The target is an archaeal DUF424 domain-containing protein.

Target sequence: MRVNMITLRMHTSGSEVLLAAADKDLLDMKFSEGRMRLEVYREFYEGEDASEELLLNRLSMCSSANLVGREVIALAVKHNYIDEDCIIMIGGVPHAQLAKM

Starting minibinder: MKVSLTFYDEDYGEEVTVTAEKDGDEYTIIIEYDGEVVDEFTESSLADALNHALVIMILNLGYANPDALAEIIFEFKKEL

Co-folded model of the target and the binder:
């Protein structure tokens, strides 16, 4: 069993469910690139330790997602939850934010 | 229908305002920074309008506060 490198948390408002997921080693870090800024705010992203299976399950359930980190983003792209053109690189860290229909 | 949210960009000391208006089957988004309109566009679905607006905020304005981005999604989907 590999150690899970992903953390995820579900934020809810009414019928809306937002998945916040991040690579665990990025928690509490800040990244910048020119004007672009990314803070991996633990209170927003940290929750359950996630295997690939759990992350994919939560991606299928959410109405929107905020994803940070190479591992999270690679899995989301591999399984067609996001397009590569939705990814914004900030200080070498991939980030994607999307709303689903 | 129309909804507007304003956030404070503490790093630059400027206000960011995102306004959405639904007119029939179209959604028009206006983004203001420091009181000036910096972008305006129309999409045929709320999801497309939201995704476009979030990209502008992150890429062009550099404002990626996750609580603010979540609030935009929640309030726009709630009100529109």
């Amino acid at each position: 069993m590999r150690v899970n490198m992903i953390t995820l948390r579900m934020h809810t408002s009414g019928s809306e469910v937002l998945l916040a997921a991040a690579d665990k080693d990025l928690l509490d870090m800040k990244f910048s690139e020119g004007r672009m800024r990314l803070e991996v705010y633990r209170e927003f992203y940290e929750g359950e330790d996630a295997s690939e299976e759990l992350l994919l399950n939560r991606l299928s359930m959410c109405s929107s997602a905020n994803l940070v980190g190479r591992e999270v983003i690679a899995l989301a792209v591999k399984h067609n939850y996001i397009d590569e053109d939705c990814i914004i690189m900030i200080g070498g860290v991939p980030h994607a934010q999307l709303a689903k229909m | 229908m129309k909804v507007s949210l304003t956030f404070y960009d503490e790093d630059y000391g400027e206000e960011v305002t995102v306004t959405a208006e639904k007119d029939g089957d179209e959604y028009t988004i206006i983004i203001e920074y420091d009181g000036e309109v910096v972008d305006e566009f129309t999409e045929s679905s709320l999801a497309d309008a939201l995704n476009h607006a979030l990209v502008i905020m992150i890429l062009n304005l550099g404002y990626a506060n996750p609580d603010a981005l979540a609030e935009i999604i929640f309030e726009f989907k709630k009100e529109l």

All structures and binding outcomes described here are computed, not measured.

## Trial 1: A70F and K77R

The starting design is the first baseline. In its second helix, A70 rests on target F44, while K77 forms a salt bridge with target E16 and hydrogen bonds to the target backbone at S63 and K100. The predicted affinity of the A70F/K77R variant comes out far behind. It has no reliable placement on the target, so crowding by the larger side chains is only a possible cause.

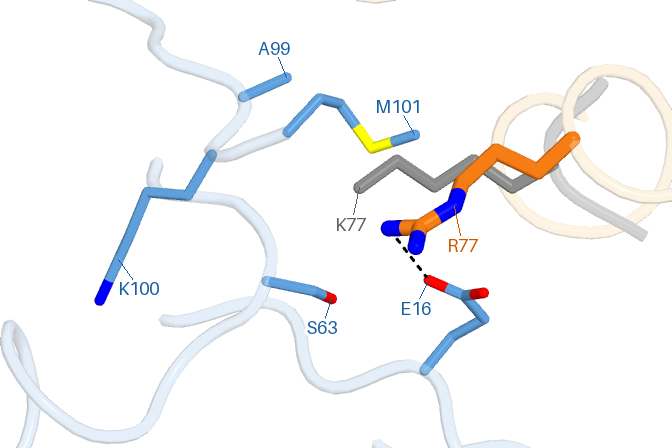
K77R near target E16, S63 and K100, with the old side chain gray, the new one orange and target residues blue. Each close-up shows one of several predicted models, with close polar atoms joined by dashes; the text follows the consensus of the predictions, so the two can differ.

## Trial 2: L50M and I58V

In the binder's first helix, L50 contacts target A99 and I58 contacts target I88. Our model estimates that L50M with I58V greatly diminishes binding. No dependable complex emerges. Both changes preserve hydrophobic character, which suggests that side-chain shape matters at one or both sites.

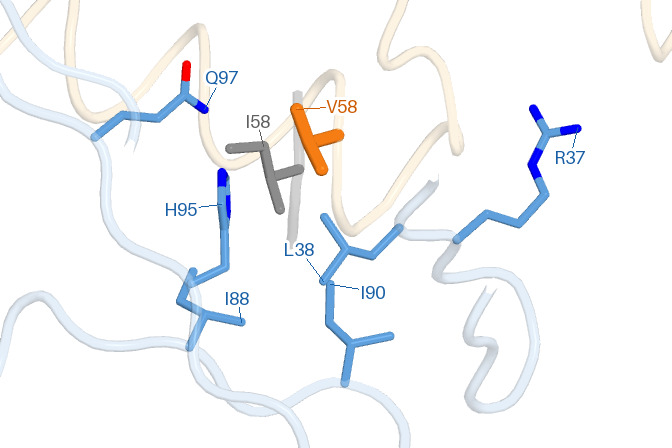
I58V beside target I88, I90, H95 and Q97.

## Trial 3: L54Q and P66I

Binder L54, in helix 1, lies against target Q97, and binder P66, early in helix 2, meets target F44 and Y45. The L54Q/P66I mutant is expected to bind far less avidly than the baseline. Its position is uncertain. Glutamine may weaken a nonpolar contact, or the helix may need proline's rigidity.

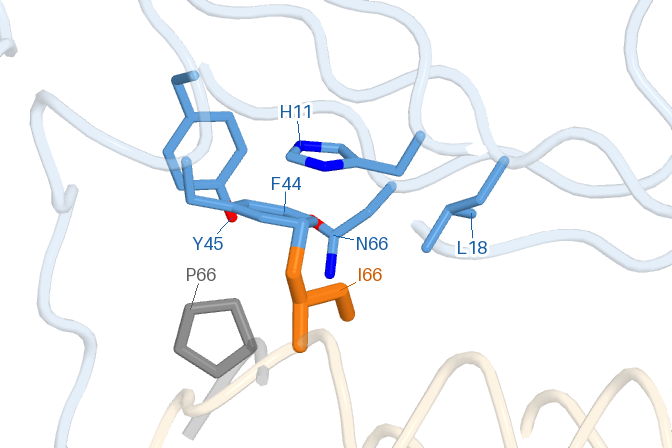
P66I near target F44 and Y45.

## Trial 4: G62V, L69H and I73L

The backbone of binder loop residue G62 hydrogen bonds to target R37. In helix 2, L69 and I73 touch target Q97 and S64, respectively. The computed affinity of G62V/L69H/I73L falls far behind the baseline, with no trustworthy binding geometry. Valine may restrict a loop that needs glycine's freedom, though either helix change could also be responsible.

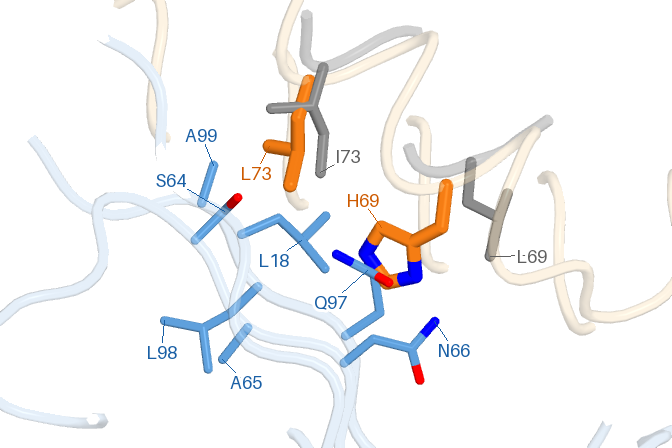
L69H and I73L laid onto the baseline pose, near target S64 and Q97.

## Trial 5: N51Y, V55N and A64Y

In binder helix 1, N51 contacts target L98 and A99 and hydrogen bonds to the latter's backbone. Binder V55 only grazes target I88, as loop residue A64 does target R37. Our model estimates that N51Y/V55N/A64Y sharply reduces binding. The variant cannot be placed with confidence. Losing the asparagine's hydrogen bond and adding bulky rings are both plausible costs.

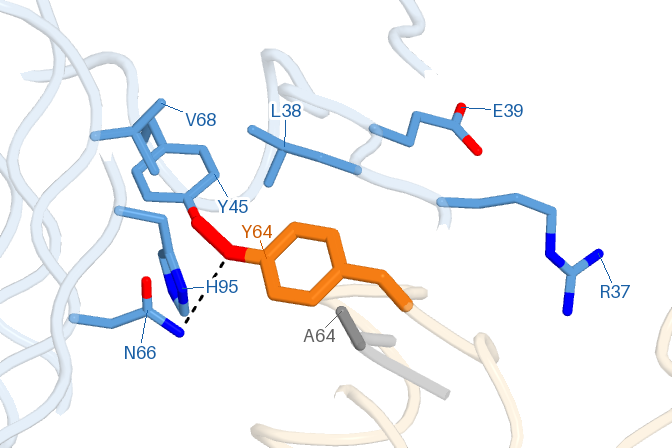
A64Y near target R37, Y45 and H95.

## Trial 6: L59I and A70F

Binder L59, in helix 1, sits against target I88, and binder A70 against target F44. The L59I/A70F mutant is predicted to bind less avidly than the baseline.

The binder shifts. Its F70 now lies on target H11, T12, S13, E16 and L18, while its I59 meets target L38, I90 and H95 and pairs backbones with target R37. Binder D9 and D11 lose their salt bridges to that arginine. The new contacts apparently fail to repay what the shift costs.

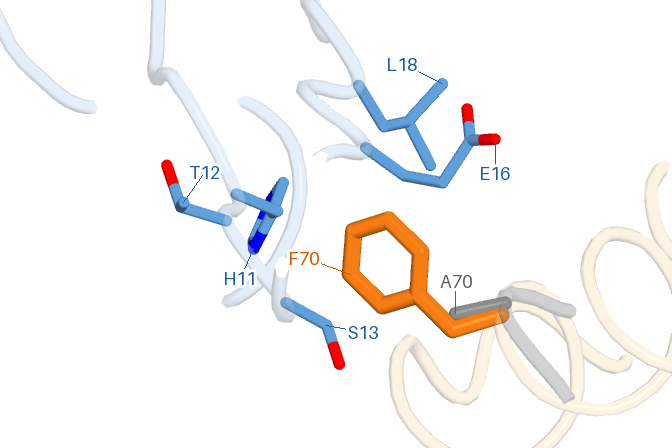
A70F near target H11, S13, E16 and L18, with the old binder laid onto the new pose.

## Trial 7: L59F and P66I

Binder L59 touches target I88, and binder P66 leans on target F44 and Y45. The modelled affinity of L59F/P66I comes out far behind the baseline, and the complex is unresolved. P66I is shared with trial 3, which casts suspicion on it without isolating it.

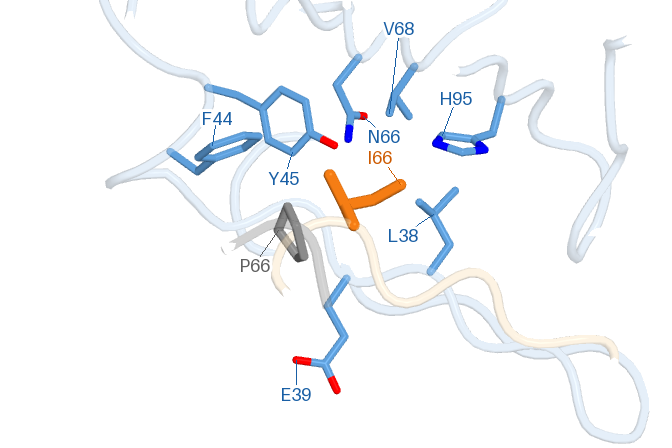
P66I among target L38, F44, Y45 and H95.

## Trial 8: L69H, F74T and K77P

Along binder helix 2, L69 meets target Q97, F74 covers target H11, S13, E16 and L18, and K77 pairs with target E16. Our model estimates that L69H/F74T/K77P greatly weakens binding. No reliable contacts can be read. Threonine removes a broad aromatic surface, and proline removes a charge and tends to break helices, so several penalties may combine.

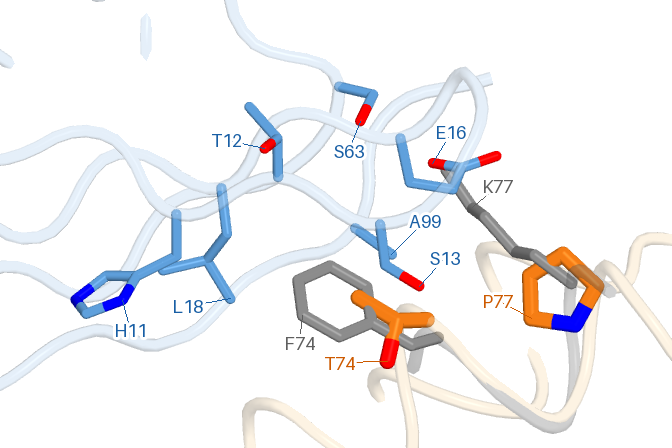
F74T and K77P laid onto the baseline pose, near target H11, E16, L18 and S63.

## Trial 9: A47Y and G62K

Binder A47, in helix 1, touches target M101, and binder G62 bonds through its backbone to target R37. The A47Y/G62K mutant is expected to bind far less avidly than the baseline, which is still the starting design. Its placement is doubtful. As in trial 4, losing glycine may strain the loop, although the tyrosine cannot be cleared of blame.

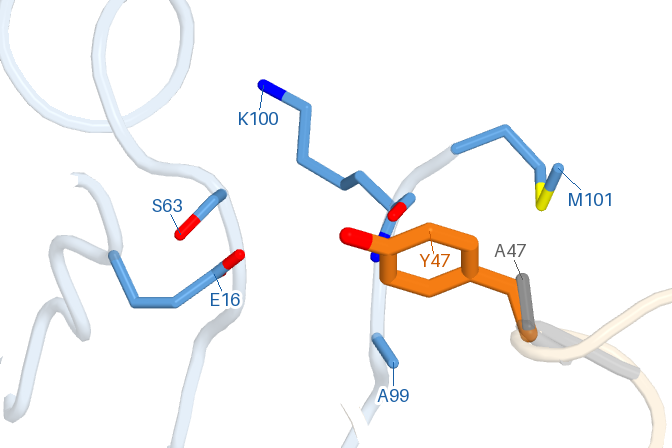
A47Y laid onto the baseline pose, near target A99, K100 and M101.

## Trial 10: V55Q

Binder V55, in helix 1, makes only glancing contact with target I88. The predicted affinity of the V55Q variant comes out far ahead, and it becomes the baseline.

Q55 also just brushes target I88, and the only added contact is between binder F74 and target T12. These contacts do not explain so large a gain. Glutamine suits helices better than valine or the asparagine of trial 5, so it may stabilize the binder itself.

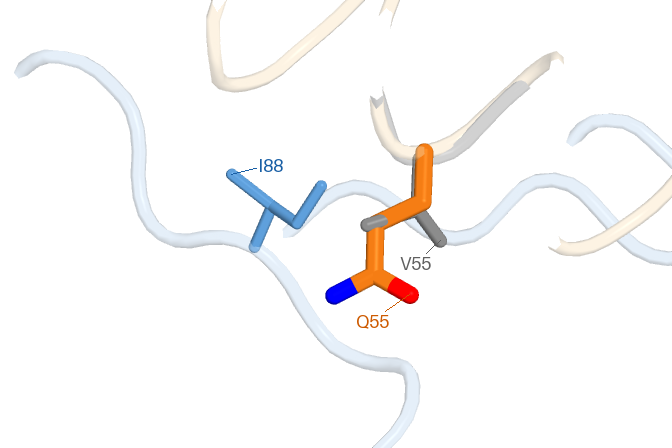
V55Q beside target I88.

## Trial 11: Y12Q

Binder loop residue Y12 lies against target R35 and R37. Our model estimates that Y12Q diminishes binding, so the tyrosine stays.

Q12 scarcely reaches target R37. Binder Y33 also loses its hydrogen bond to target R35, and binder L46 its contact with target M101. A flat aromatic ring probably supports the arginine side chains better than a flexible amide does.

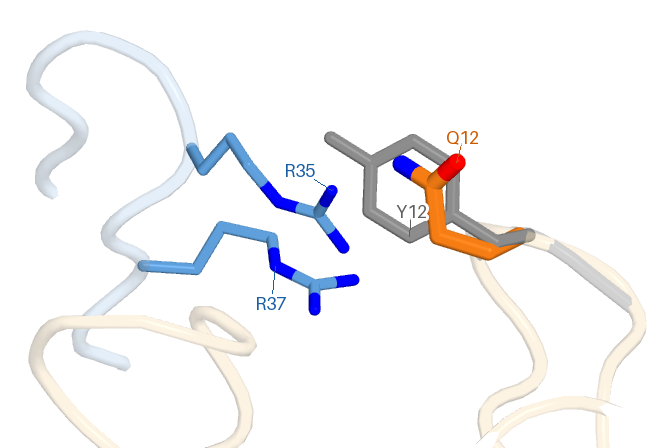
Y12Q beside target R35 and R37.

## Trial 12: A64N and D67F

Binder A64, in the loop between the helices, has little contact with target R37, and D67 in helix 2 only skims target F44. The A64N/D67F mutant is predicted to bind more avidly than the baseline, and both changes are carried forward.

N64 hydrogen bonds to target H95 and the backbone of target R37, while F67 settles against target Y41, E43 and F44. Binder I58 gains contact with target Q97, and binder L46 leaves target M101. An amide facing polar groups and a ring facing aromatics both look well matched, so either could supply the gain.

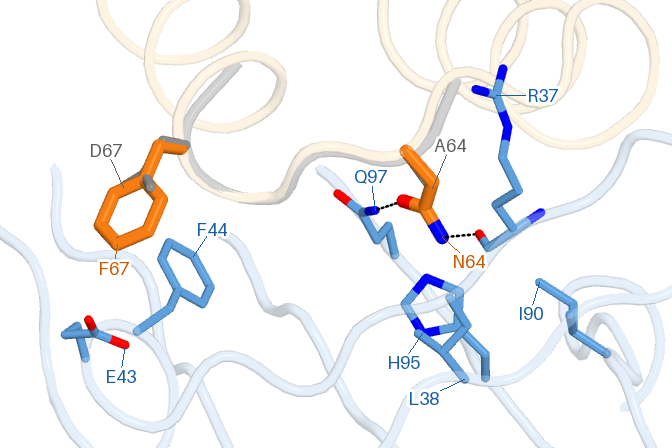
A64N and D67F near target R37, E43, F44 and H95.

## Trial 13: A47M

Binder A47 contacts M101, the target's last residue. The computed affinity of the A47M variant comes out about even with the baseline, and the change is not kept. M47 touches target K100 instead, seemingly trading one peripheral contact for another of similar worth.

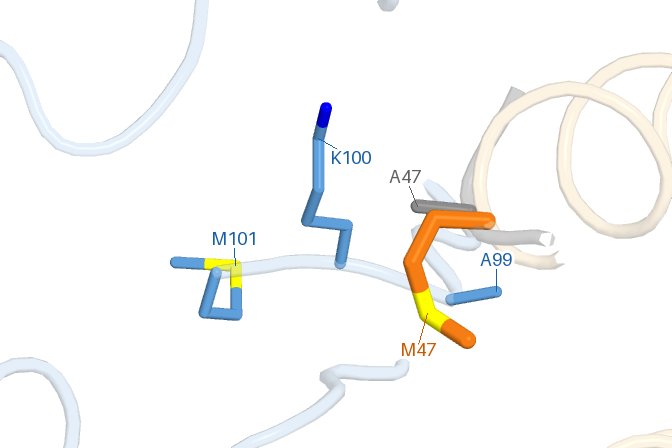
A47M near target A99, K100 and M101.

## Trial 14: A70G

The methyl group of binder A70 rests on target F44. Our model estimates that A70G leaves binding essentially unchanged, and the baseline keeps alanine. G70 makes only faint contact with target L18. The methyl therefore seems to contribute little, whereas both variants with phenylalanine here, each carrying another change, rank lower.

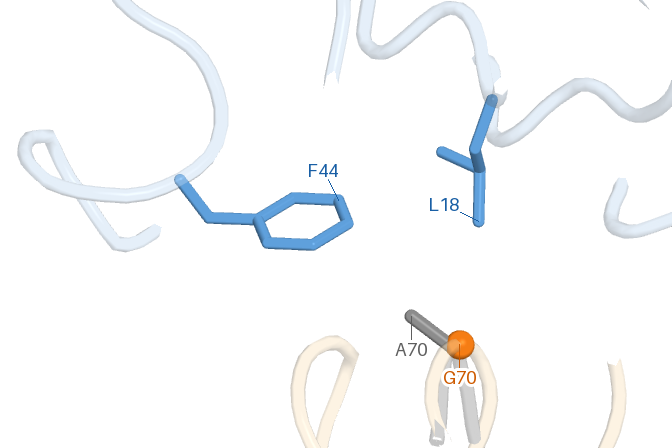
A70G near target L18 and F44.

## Trial 15: Y63W and P66L

Binder loop residue Y63 hardly meets target R37, while binder P66 now nestles against target Y41, F44 and Y45. The Y63W/P66L mutant is expected to bind far less avidly than the baseline. No credible bound arrangement results. As with isoleucine, a hydrophobic residue may be no substitute for proline, though tryptophan could also disturb the loop.

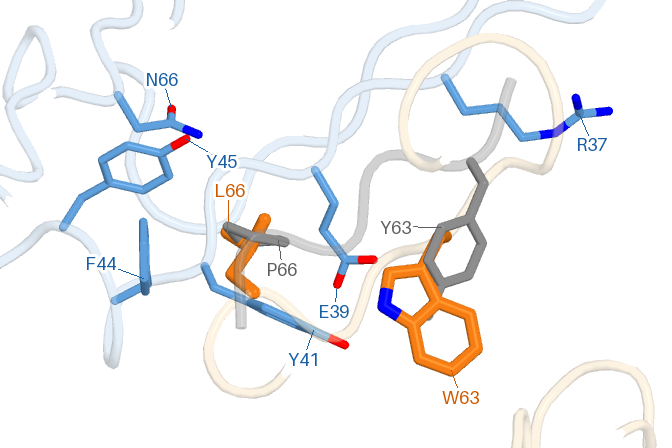
Y63W and P66L near target R37, Y41, F44 and Y45.

## Trial 16: Y12W, L59I and P66K

Binder Y12 contacts target R35 and R37, binder L59 meets target I88, and binder P66 sits on target Y41, F44 and Y45. The predicted affinity of Y12W/L59I/P66K lands far behind the baseline.

W12 retains only target R35, and I59 adds target M36. K66 keeps the aromatic contacts and adds hydrogen bonds to target Y45 and H95, but binder L61 loses its backbone hydrogen bond to target R37. A looser hold on that arginine, or the cost of confining a flexible, charged lysine, may outweigh the additions.

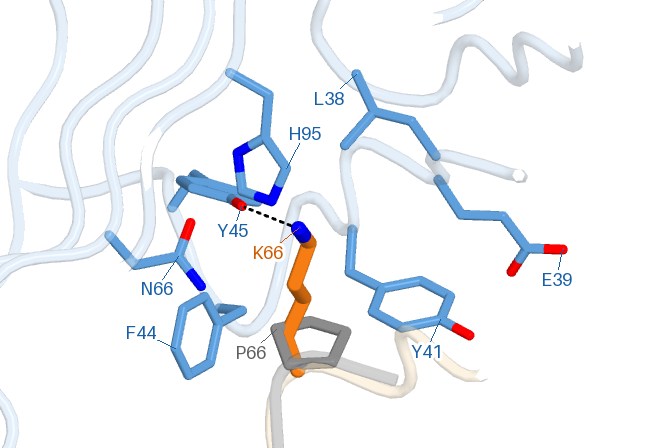
P66K among target Y41, F44, Y45 and H95.

## Trial 17: Y63D and P66V

Binder Y63 is at the edge of contact with target R37, and binder P66 faces the target's aromatic patch. Our model estimates that Y63D/P66V severely diminishes binding. The binding mode is uncertain. Loss of proline is again a likely contributor, but the aspartate's effect cannot be separated from it.

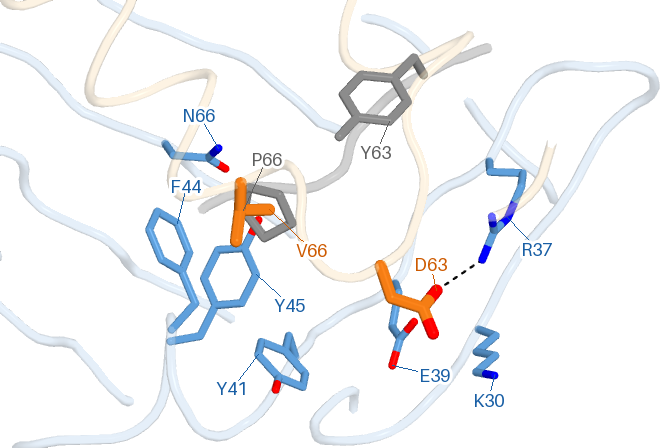
Y63D and P66V near target R37, Y41, F44 and Y45.

## Trial 18: Y33E, I56S and L69N

Binder Y33, in strand 3, hydrogen bonds to target R35. I56 in helix 1 has no consistent target contact, and L69 in helix 2 lies against target Q97. The Y33E/I56S/L69N mutant is predicted to bind more avidly than the baseline and replaces it.

E33 forms a salt bridge with target R35, as binder E14 now does too. N69 stays against target Q97 and adds a hydrogen bond, while S56 still has no regular partner. Binder G62 gains a backbone-to-backbone hydrogen bond with target R37, and binder I58 exchanges target Q97 for M36. Charge pairing and amide pairing are plausible reasons for the gain, but no change is isolated.

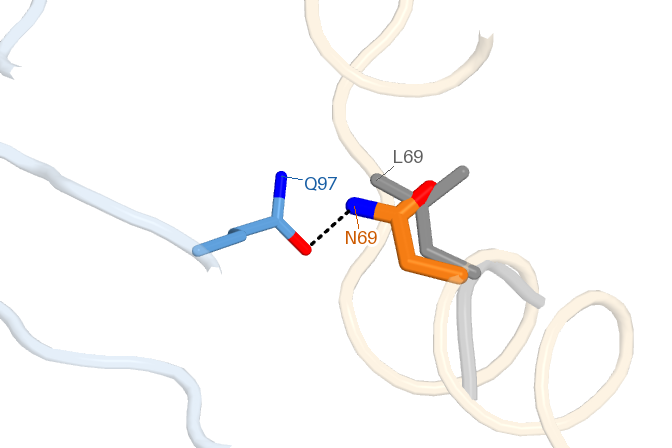
L69N beside target Q97.

## The best design

The trial 18 variant ranks highest, with predicted binding far better than the start and a confidently modelled interface. It carries Y33E, V55Q, I56S, A64N, D67F and L69N.

Final sequence: MKVSLTFYDEDYGEEVTVTAEKDGDEYTIIIEEDGEVVDEFTESSLADALNHALQSMILNLGYNNPFANAEIIFEFKKEL

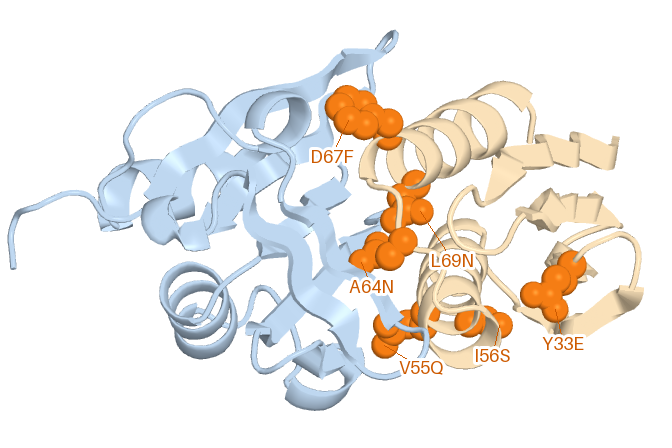
The whole final complex, with the target pale blue, the binder pale orange and side chains that differ from the start as orange spheres.

## What this target wants

Around target R35 and R37, the predictions favor acidic binder residues at 9, 11, 14 and 33, tyrosine at 12, and a loop that offers hydrogen bonds from the L61 and G62 backbones and from N64. Against target Y41, F44 and Y45, they favor binder P66 and F67, with a small residue at 70.

In helix 1, they favor glutamine at 55, the largest gain despite modest contact with target I88. The best design also keeps aliphatic residues at 50, 54, 58 and 59, and N51 bonded to the backbone of target A99. In helix 2, it offers N69 to target Q97, F74 to the target surface around H11 and L18, and K77 to target E16.

The predictions argue against glutamine at binder position 12. On the weaker evidence of combined changes, they also disfavor replacing binder G62 or P66, reshaping the aliphatic contacts of helix 1, putting a large ring at 70, or giving up F74 and K77.